# Side-chain changes in a minibinder against a C_GCAxxG_C_C family protein

The target is a C_GCAxxG_C_C family protein from Bacillota, possibly a single domain of it: MSKKELAAQYHASGCNCAMAVGCAFCDKAGVNEDEMKALTRRYGGGAYKYCGALLGAVAAMNMASGQLNEDDPAALDGKASDKAAELLRRFEAKNGSVFCRELKGRDTGVVLRPCRGCVEDAAELAEEIFEEK

The starting design is an 86-residue minibinder: MREEIERLVEYKFEKALERYGIGPENDLDEISDYMDDMIFDLIEEVLEYLLENYGDLSEEELEFFLDLIFEKFEEFIEEVKEYRRQ

Predicted structure:
Amino acid sequence: MSKKELAAQYHASGCNCAMAVGCAFCDKAGVNEDEMKALTRRYGGGAYKYCGALLGAVAAMNMASGQLNEDDPAALDGKASDKAAELLRRFEAKNGSVFCRELKGRDTGVVLRPCRGCVEDAAELAEEIFEEK
Amino acid sequence: MREEIERLVEYKFEKALERYGIGPENDLDEISDYMDDMIFDLIEEVLEYLLENYGDLSEEELEFFLDLIFEKFEEFIEEVKEYRRQ
Repeated sequence: MSKKELAAQYHASGCNCAMAVGCAFCDKAGVNEDEMKALTRRYGGGAYKYCGALLGAVAAMNMASGQLNEDDPAALDGKASDKAAELLRRFEAKNGSVFCRELKGRDTGVVLRPCRGCVEDAAELAEEIFEEK
Repeated sequence: MREEIERLVEYKFEKALERYGIGPENDLDEISDYMDDMIFDLIEEVLEYLLENYGDLSEEELEFFLDLIFEKFEEFIEEVKEYRRQ
């Protein structure tokens, strides 16, 4: 099963966008679902301005690199900063923004990418980046 | 102040459910389509209210209300799951 499909399943089961993407990468991150949910829940709903799906992926990238910072699991300047930067670049190129408020169209009335699509895109792009050398 | 934040979050959470027309009888997949939007809006509404009425929030107060919001959604998701078992 692709990470895109797995993240979509977690999301449909009641995970927020960050939890859904994070959980899809538990195998890469080396944590179980309960741990991943606890570490990524805070990033849902644009609580940290960036798309939560992206921050869920960044948290998994940092953990896969050997960094588990319980205070900020999804730090963009963490050990996986190169992968995080590439993820954000590709996501922005595809969807026009990396910020939750803009993606949801809250100021413009124009949704750039619905949350379901953001979850799928973040998971797909992160999988591609993990497989690259 | 924690008790006030709890009542505020509870009140605005209930209003968010009403706005989206969502209750525990809804399908979980349908709820997941709206859940992240609801979380975004609720965080913004609670934060705006607290800043207007109490000024700046400490880091601890910010973490507290965010945790409450996420806990409310998790509790609601469990209600939806339990409703389907009936």

The target's site combines a stretch from His11 to Met19, a glycine-rich loop from Gly44 to Ala47, and the basic residues Arg41, Arg42, Arg101, Lys104, Arg106 and Arg116. The binder faces it with helices 2 and 3. All structures and binding effects here, however plausible, are computed and not measured. Each round is compared with the reference, the best design so far. Residues belong to the binder unless assigned to the target.

## Round 1: p.Tyr20Gln, p.Met35Asn, p.Glu71Trp, p.Ile77Ser

Met35 rests against target Gly14, Cys15 and Asn16, and Ile77 against target Gly14. Glu71 grazes target Arg41, while Tyr20 has no stable partner. The calculation strongly disfavors the variant and finds no reliable pose. Shorter, polar side chains at 35 and 77 may leave the target's loop poorly covered.

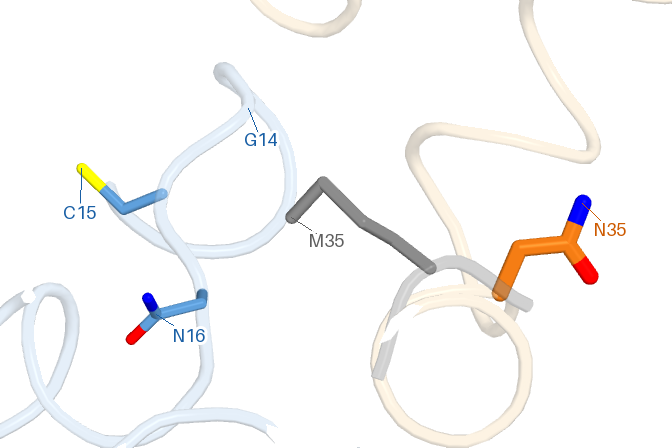
p.Met35Asn overlaid on the reference pose near target Gly14, Cys15 and Asn16, with the old side chain gray, the new orange and the target blue. Only one of the repeated predictions is pictured each time, with dashes for its possible hydrogen bonds; the text goes by what most predictions agree on, which may be fewer bonds.

## Round 2: p.Asp29Glu, p.Ser32Tyr, p.Leu50Ala, p.Phe70Met

Ser32 contacts target Ala12, which Asp29 only brushes. Phe70 lies against target Arg41, Arg42 and Gly44, and Leu50 makes no lasting contact. Computed binding goes down sharply. Tyr32 shifts to target Ser13 and Gly14, Met70 keeps only target Arg41, and Leu28 and Ile77 lose their contacts. The bulky tyrosine may displace the binder.

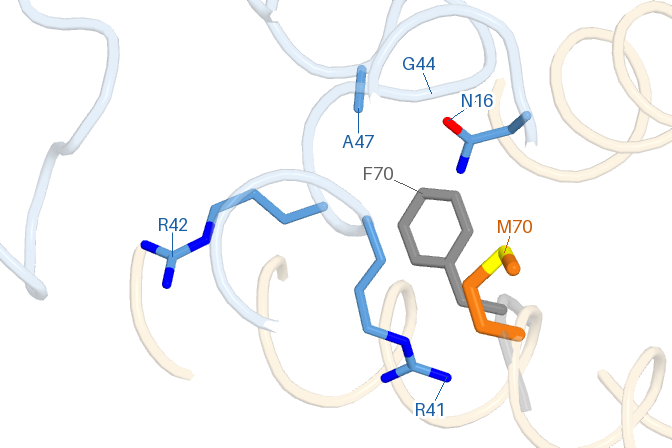
p.Phe70Met near target Arg41, Arg42 and Gly44.

## Round 3: p.Leu28Thr, p.Asp36Leu, p.Asp67Trp

Asp36 hydrogen-bonds to target His11 and the Cys17 backbone, and sits against target Cys115. Leu28 touches target Ser13, and Asp67 pairs with target Arg41. This variant ranks far lower, with no dependable placement. Leucine cannot accept hydrogen bonds through its side chain, and tryptophan cannot form a salt bridge, so either loss could matter.

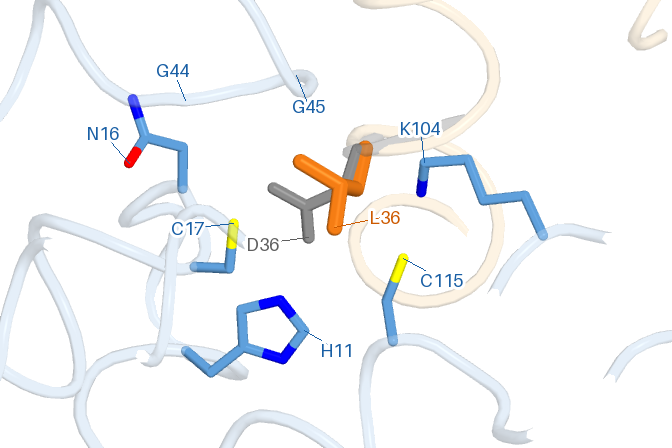
p.Asp36Leu overlaid on the reference pose near target His11, Cys17 and Cys115.

## Round 4: p.Asp36Asn, p.Phe70Arg, p.Ile77Trp

The changes replace the carboxylate bonded to target His11 and Cys17, the ring beside target Arg41 and Arg42, and the isoleucine on target Gly14. They are predicted to be severely damaging, and the pose becomes uncertain. Asn36 keeps the shape of aspartate without its charge, while Arg70 probably faces repulsion from the target's arginines.

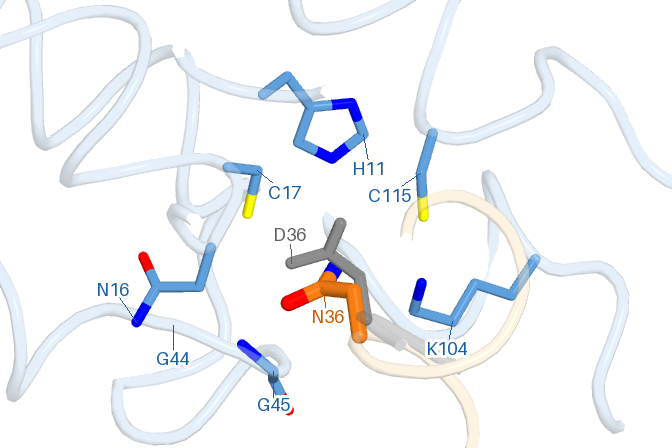
p.Asp36Asn overlaid on the reference pose near target His11, Cys17 and Cys115.

## Round 5: p.Phe40His, p.Ile43Val, p.Phe70Val

Phe40 spans target Gly45, Cys100, Arg101, Lys104 and Arg106. Ile43 meets target Ala47, and Phe70 covers target Arg41, Arg42 and Gly44. By the score, the variant is greatly inferior. His40 loses target Cys100, Val43 scarcely reaches target Ala47, and Val70 retains only target Arg41. Three smaller side chains probably fill the interface less well.

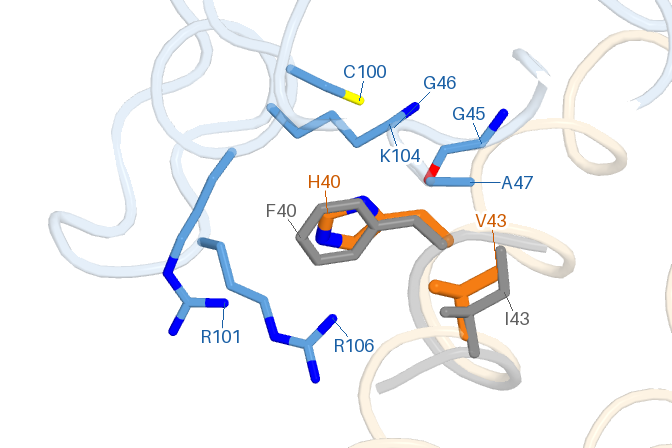
p.Phe40His and p.Ile43Val near target Gly45, Ala47, Cys100 and Arg106.

## Round 6: p.Asp36Asn, p.Phe40Asn, p.Leu66Val, p.Ile77Leu

Asp36 and Phe40, on successive helical turns, both reach into the site, toward target Cys17 and Cys100 respectively. Leu66 skims target Ala47, and Ile77 touches target Gly14. The design ranks much lower and cannot be placed with confidence. Removing both the charge and the aromatic ring plausibly leaves helix 2 unanchored.

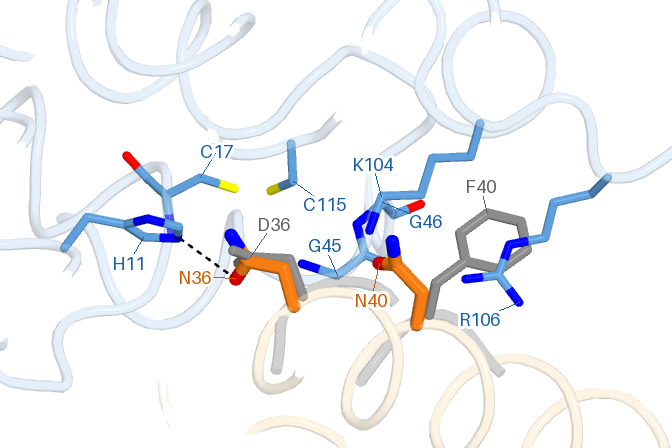
p.Phe40Asn and p.Asp36Asn near target His11, Cys17, Gly45 and Lys104.

## Round 7: p.Asp29Ser, p.Phe40Asp, p.Asp41Glu, p.Glu74Arg

Phe40 lies against target Lys104 and Arg106, and Asp41 pairs with the latter. Glu74 pairs with target Arg41, while Asp29 brushes target Ala12. Computed binding falls steeply. Asp40 gains salt bridges to target Lys104 and Arg106, but Asp37 and Glu41 no longer bridge to that arginine. Target Arg41 also loses its bridges from positions 67 and 74. The new charge pairs apparently cannot offset these losses and the missing ring.

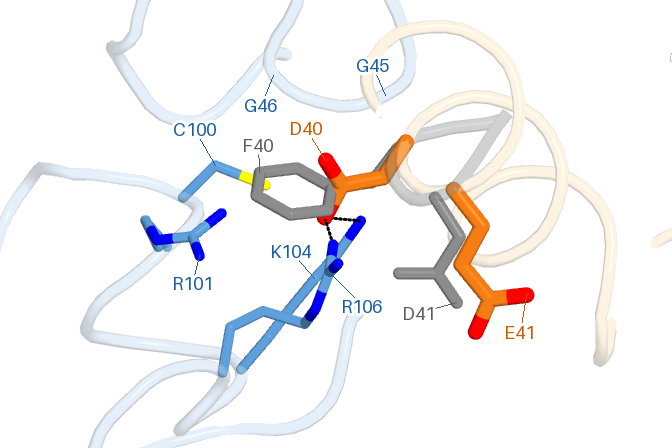
p.Phe40Asp and p.Asp41Glu near target Arg101, Lys104 and Arg106.

## Round 8: p.Asp36Ser, p.Ile39Asn, p.Asp41Gln

Asp36 bonds to target His11 and Cys17, Ile39 covers target Gly45, and Asp41 pairs with target Arg106. The combination is heavily disfavored by the calculation, and no trustworthy complex emerges. Two fewer negative charges probably suit this basic surface poorly, and serine may be too short for the bonds Asp36 makes.

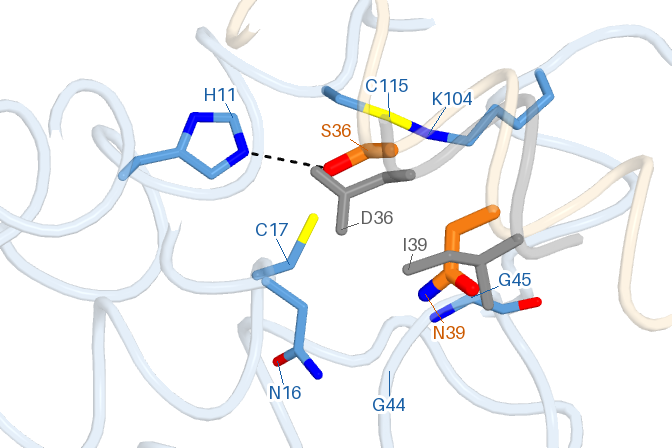
p.Asp36Ser and p.Ile39Asn overlaid on the reference pose near target His11, Cys17 and Gly45.

## Round 9: p.Glu3Arg, p.Asp29Glu, p.Leu62Ile, p.Leu66Asn

Asp29 and Leu66 lightly touch target Ala12 and Ala47 respectively, while Glu3 and Leu62 have no stable target partners. The variant is superior by the score and becomes the reference, carrying all four changes forward. Glu29 forms a salt bridge with target Arg116 as Asp33 loses its own, and the other new residues add no contacts. Glutamate's longer reach may help, but it forms no such bridge in round 2, and this exchange of partners does not clearly explain the gain.

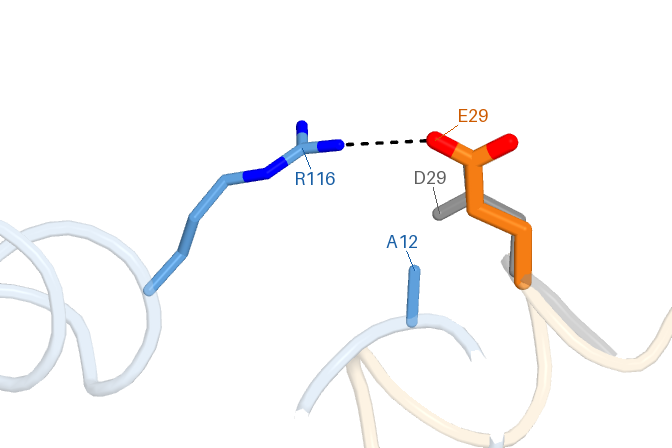
p.Asp29Glu near target Ala12 and Arg116.

## Round 10: p.Ser32Tyr, p.Met35Leu, p.Glu63Asp, p.Phe70Met

Ser32 touches target Ala12, Met35 follows target Gly14 to Asn16, and Glu63 grazes target Tyr48. Phe70 covers target Arg41, Arg42 and Gly44. The predicted damage is large. Tyr32 and Asp63 gain hydrogen bonds to target Arg116 and Tyr48 respectively. However, Leu35 disengages, Met70 keeps only target Gly44, and Asp67 loses its salt bridge. These losses seem to outweigh the added bonds.

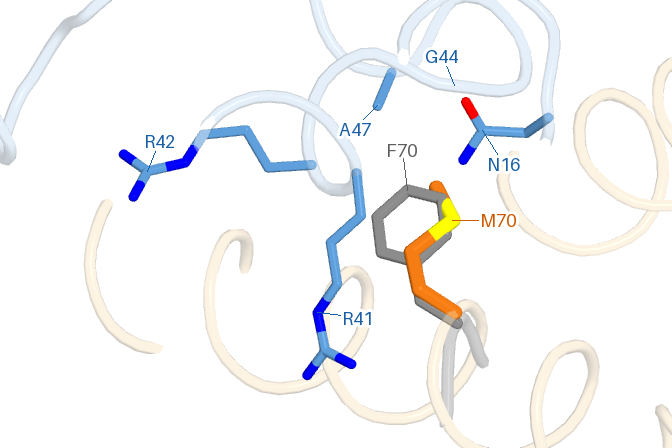
p.Phe70Met near target Arg41, Arg42 and Gly44.

## Round 11: p.Met35Asn, p.Asp36Tyr, p.Asp37Gln, p.Phe70Thr

Met35 and Asp36 engage the target from His11 to Cys17, Asp37 bridges to target Lys104 and Arg106, and Phe70 lies beside target Arg42. The variant falls far below the reference in rank, without a credible pose. Tyrosine may be too large for position 36, and neutral Gln37 cannot form salt bridges.

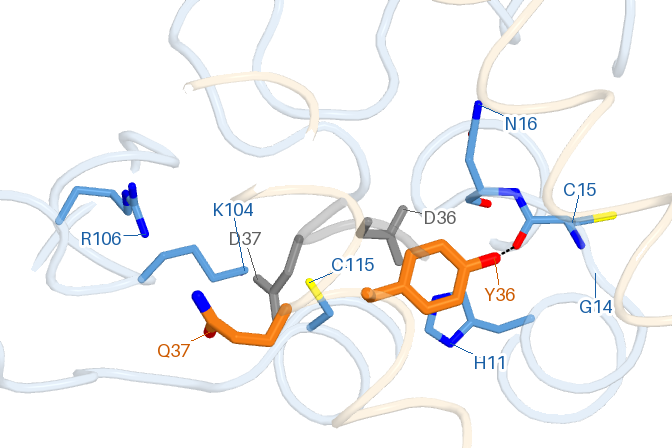
p.Asp36Tyr and p.Asp37Gln overlaid on the reference pose near target His11, Lys104 and Arg106.

## Round 12: p.Asp33Tyr, p.Leu47Glu, p.Asp67Glu

Asp33 now only grazes target Arg116, Leu47 has no steady partner, and Asp67 pairs with target Arg41. The changes are predicted to be advantageous, and all three pass into the new reference. Tyr33 rests against target Arg116, which also gains a hydrogen bond from Ser32, while Glu29 now sits on target Ala12. Glu67 keeps the salt bridge, and Glu47 stays out of contact. An aromatic ring suits arginine's flat guanidinium group, and the extra acid at 47 may complement the basic site, but neither effect is isolated.

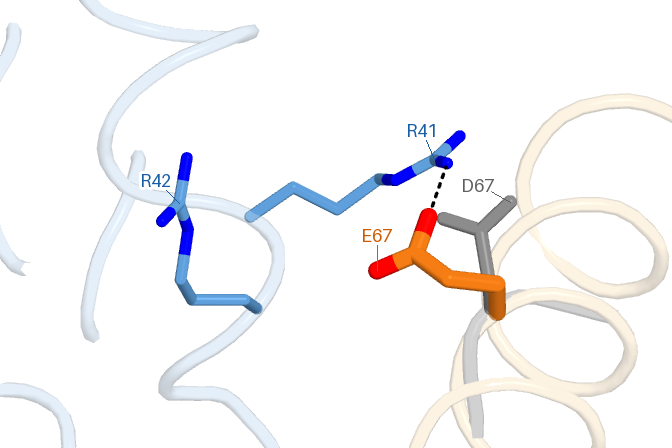
p.Asp67Glu near target Arg41 and Arg42.

## Round 13: p.Met35Val, p.Asp37Glu, p.Phe70Tyr, p.Glu74Trp

Met35 now contacts target Cys15 and Asn16, and Asp37 bridges to target Lys104 and Arg106. Phe70 and Glu74 flank target Arg41. Computed binding drops substantially. Tyr70 preserves the ring's contacts and adds hydrogen bonds to the backbone of target Arg42 and Gly44. Yet Val35 loses target Cys15, Glu37 forms neither bridge, and Trp74 moves to target Met19. The lost salt bridges are a likely cause.

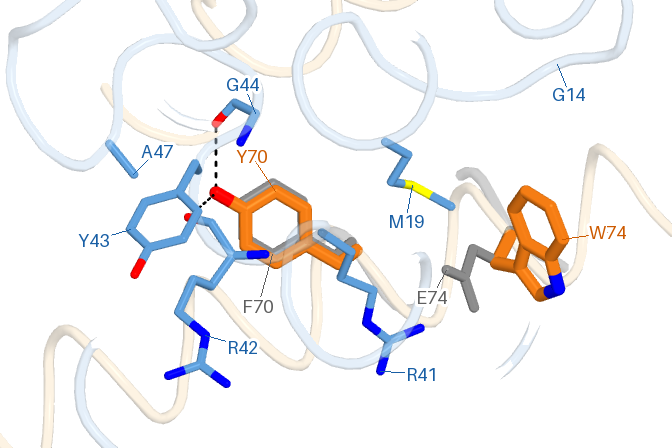
p.Phe70Tyr and p.Glu74Trp near target Met19, Arg41, Arg42 and Gly44.

## Round 14: p.Met35Tyr, p.Asp41Tyr, p.Phe70Ser, p.Glu74Trp

Met35 lies on target Cys15 and Asn16, and Phe70 on target Arg41, Arg42 and Gly44. Asp41 and Glu74 pair with target Arg106 and Arg41 respectively. The score marks this variant as far inferior. Tyr35 gains hydrogen bonds to the backbone of target His11 and Cys15, but Ser70 keeps only target Arg41. Both replaced acids lose their bridges, and Asp37 lets go of target Arg106. Although Glu44 picks up that arginine, the losses appear to dominate.

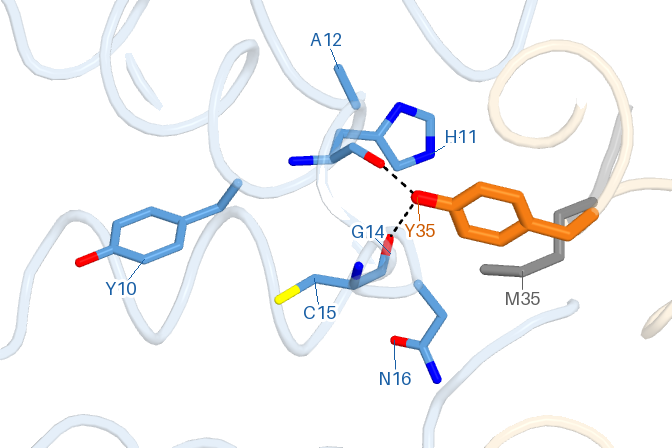
p.Met35Tyr near target His11, Gly14, Cys15 and Asn16.

## Round 15: p.Glu29Ala, p.Ser32Asn, p.Phe70Met, p.Glu71Asp

Glu29 and Ser32 touch target Ala12, with Ser32 also bonded to target Arg116. Phe70 lies against target Arg41, which Glu71 only brushes. The calculation disfavors the variant. Asp71 gains a salt bridge to that arginine, but Ala29 disengages, Asn32 lacks the hydrogen bond, and Met70 loses target Arg42. One added bridge seems insufficient compensation.

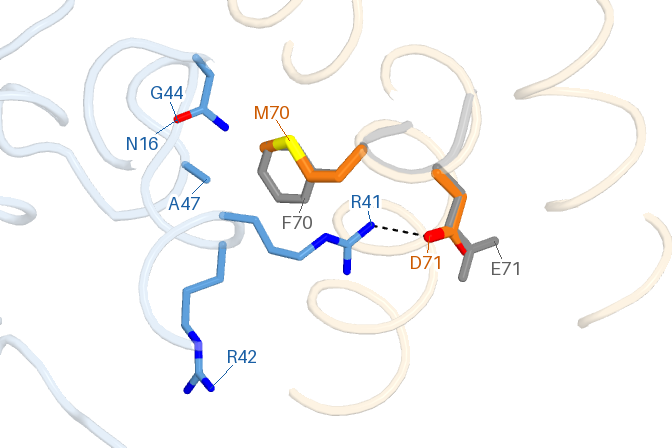
p.Phe70Met and p.Glu71Asp near target Arg41, Arg42 and Gly44.

## Round 16: p.Leu28Val, p.Met35Thr, p.Asp37Glu, p.Phe70Leu

Leu28 touches target Ser13, Met35 target Cys15 and Asn16, and Phe70 target Arg41, Arg42 and Gly44. Asp37 holds its two salt bridges. The design ranks lower. Leu70 keeps all the ring's partners, but Val28 and Thr35 largely withdraw, and Glu67 loses its bridge. Glu37 again fails to pair, suggesting that length matters here as well as charge.

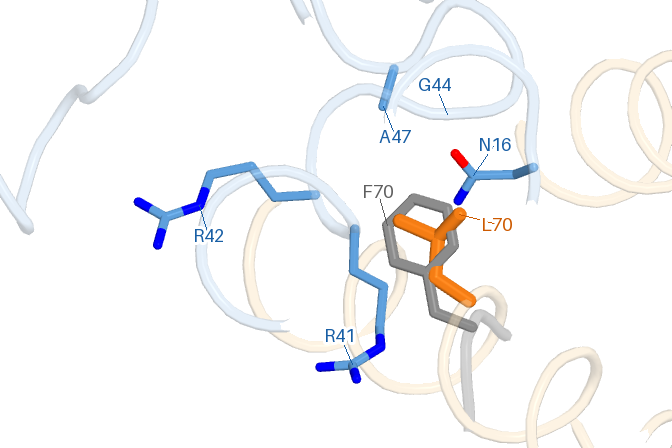
p.Phe70Leu near target Arg41, Arg42 and Gly44.

## Round 17: p.Leu28Tyr, p.Phe40Leu, p.Asp41Glu, p.Phe70Met

Leu28 meets target Ser13, Phe40 reaches target Cys100 and Arg101, Asp41 pairs with target Arg106, and Phe70 adjoins target Arg42. The changes are predicted to be highly damaging. Tyr28 and Met70 preserve their predecessors' contacts, whereas Leu40 loses target Cys100 and Arg101. Neither Asp37 nor Glu41 bridges to target Arg106, though Glu44 now does. Disruption around position 40 is the likeliest explanation.

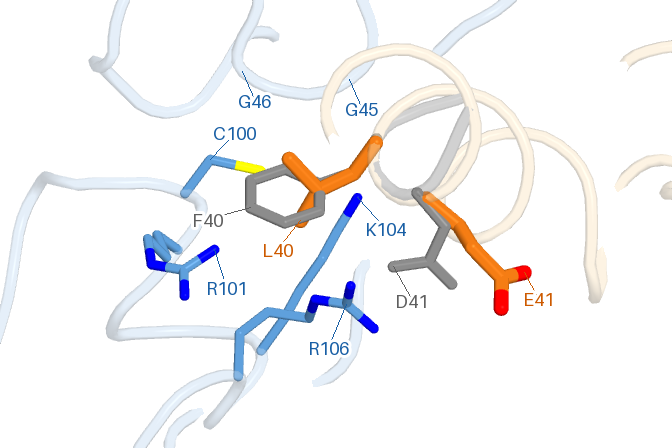
p.Phe40Leu and p.Asp41Glu near target Cys100, Arg101 and Arg106.

## The final design

The best design is that of round 12, which ranks above the start and has a confidently predicted interface: MRREIERLVEYKFEKALERYGIGPENDLEEISYYMDDMIFDLIEEVEEYLLENYGDLSEEEIEFFNELIFEKFEEFIEEVKEYRRQ

It carries p.Glu3Arg, p.Asp29Glu, p.Asp33Tyr, p.Leu47Glu, p.Leu62Ile, p.Leu66Asn and p.Asp67Glu.

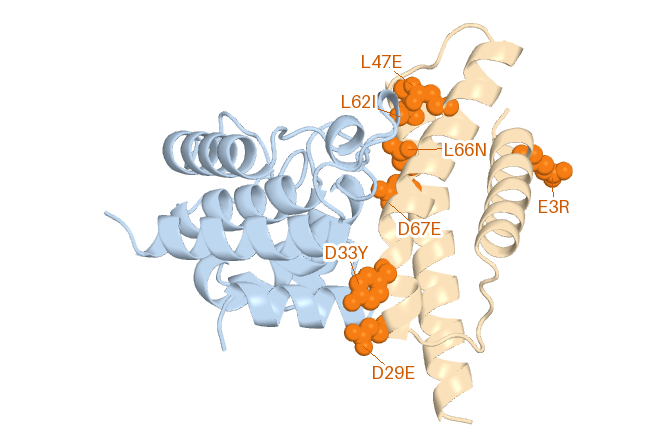
The final complex, with the target pale blue, the binder pale orange and side chains that differ from the start as orange spheres.

## What this target wants from a binder

Every round combines changes, so these preferences are inferences. The predictions favor aspartate at 36, bonded to target His11 and the Cys17 backbone; no variant replacing it has a reliable pose. They also favor phenylalanine at 40 and 70, where broad rings lie between the target's glycine-rich loop and its basic side chains. Met35, supported by Leu28, Ile39, Ile43 and Ile77, supplies further nonpolar contact.

Around this core, the calculation favors acids facing the target's positive charges: Asp37 for target Lys104 and Arg106, Asp41 for target Arg106, Glu44 for target Arg101, and Glu67 and Glu74 for target Arg41. Near target Ala12 and Arg116, the favored arrangement is Glu29, a small Ser32 and an aromatic Tyr33.

The predictions argue against shrinking the phenylalanines, lengthening Asp37 or Asp41, enlarging Ser32, or placing arginine opposite target Arg41. New hydrogen bonds elsewhere do not appear to compensate for losing the core packing and salt bridges.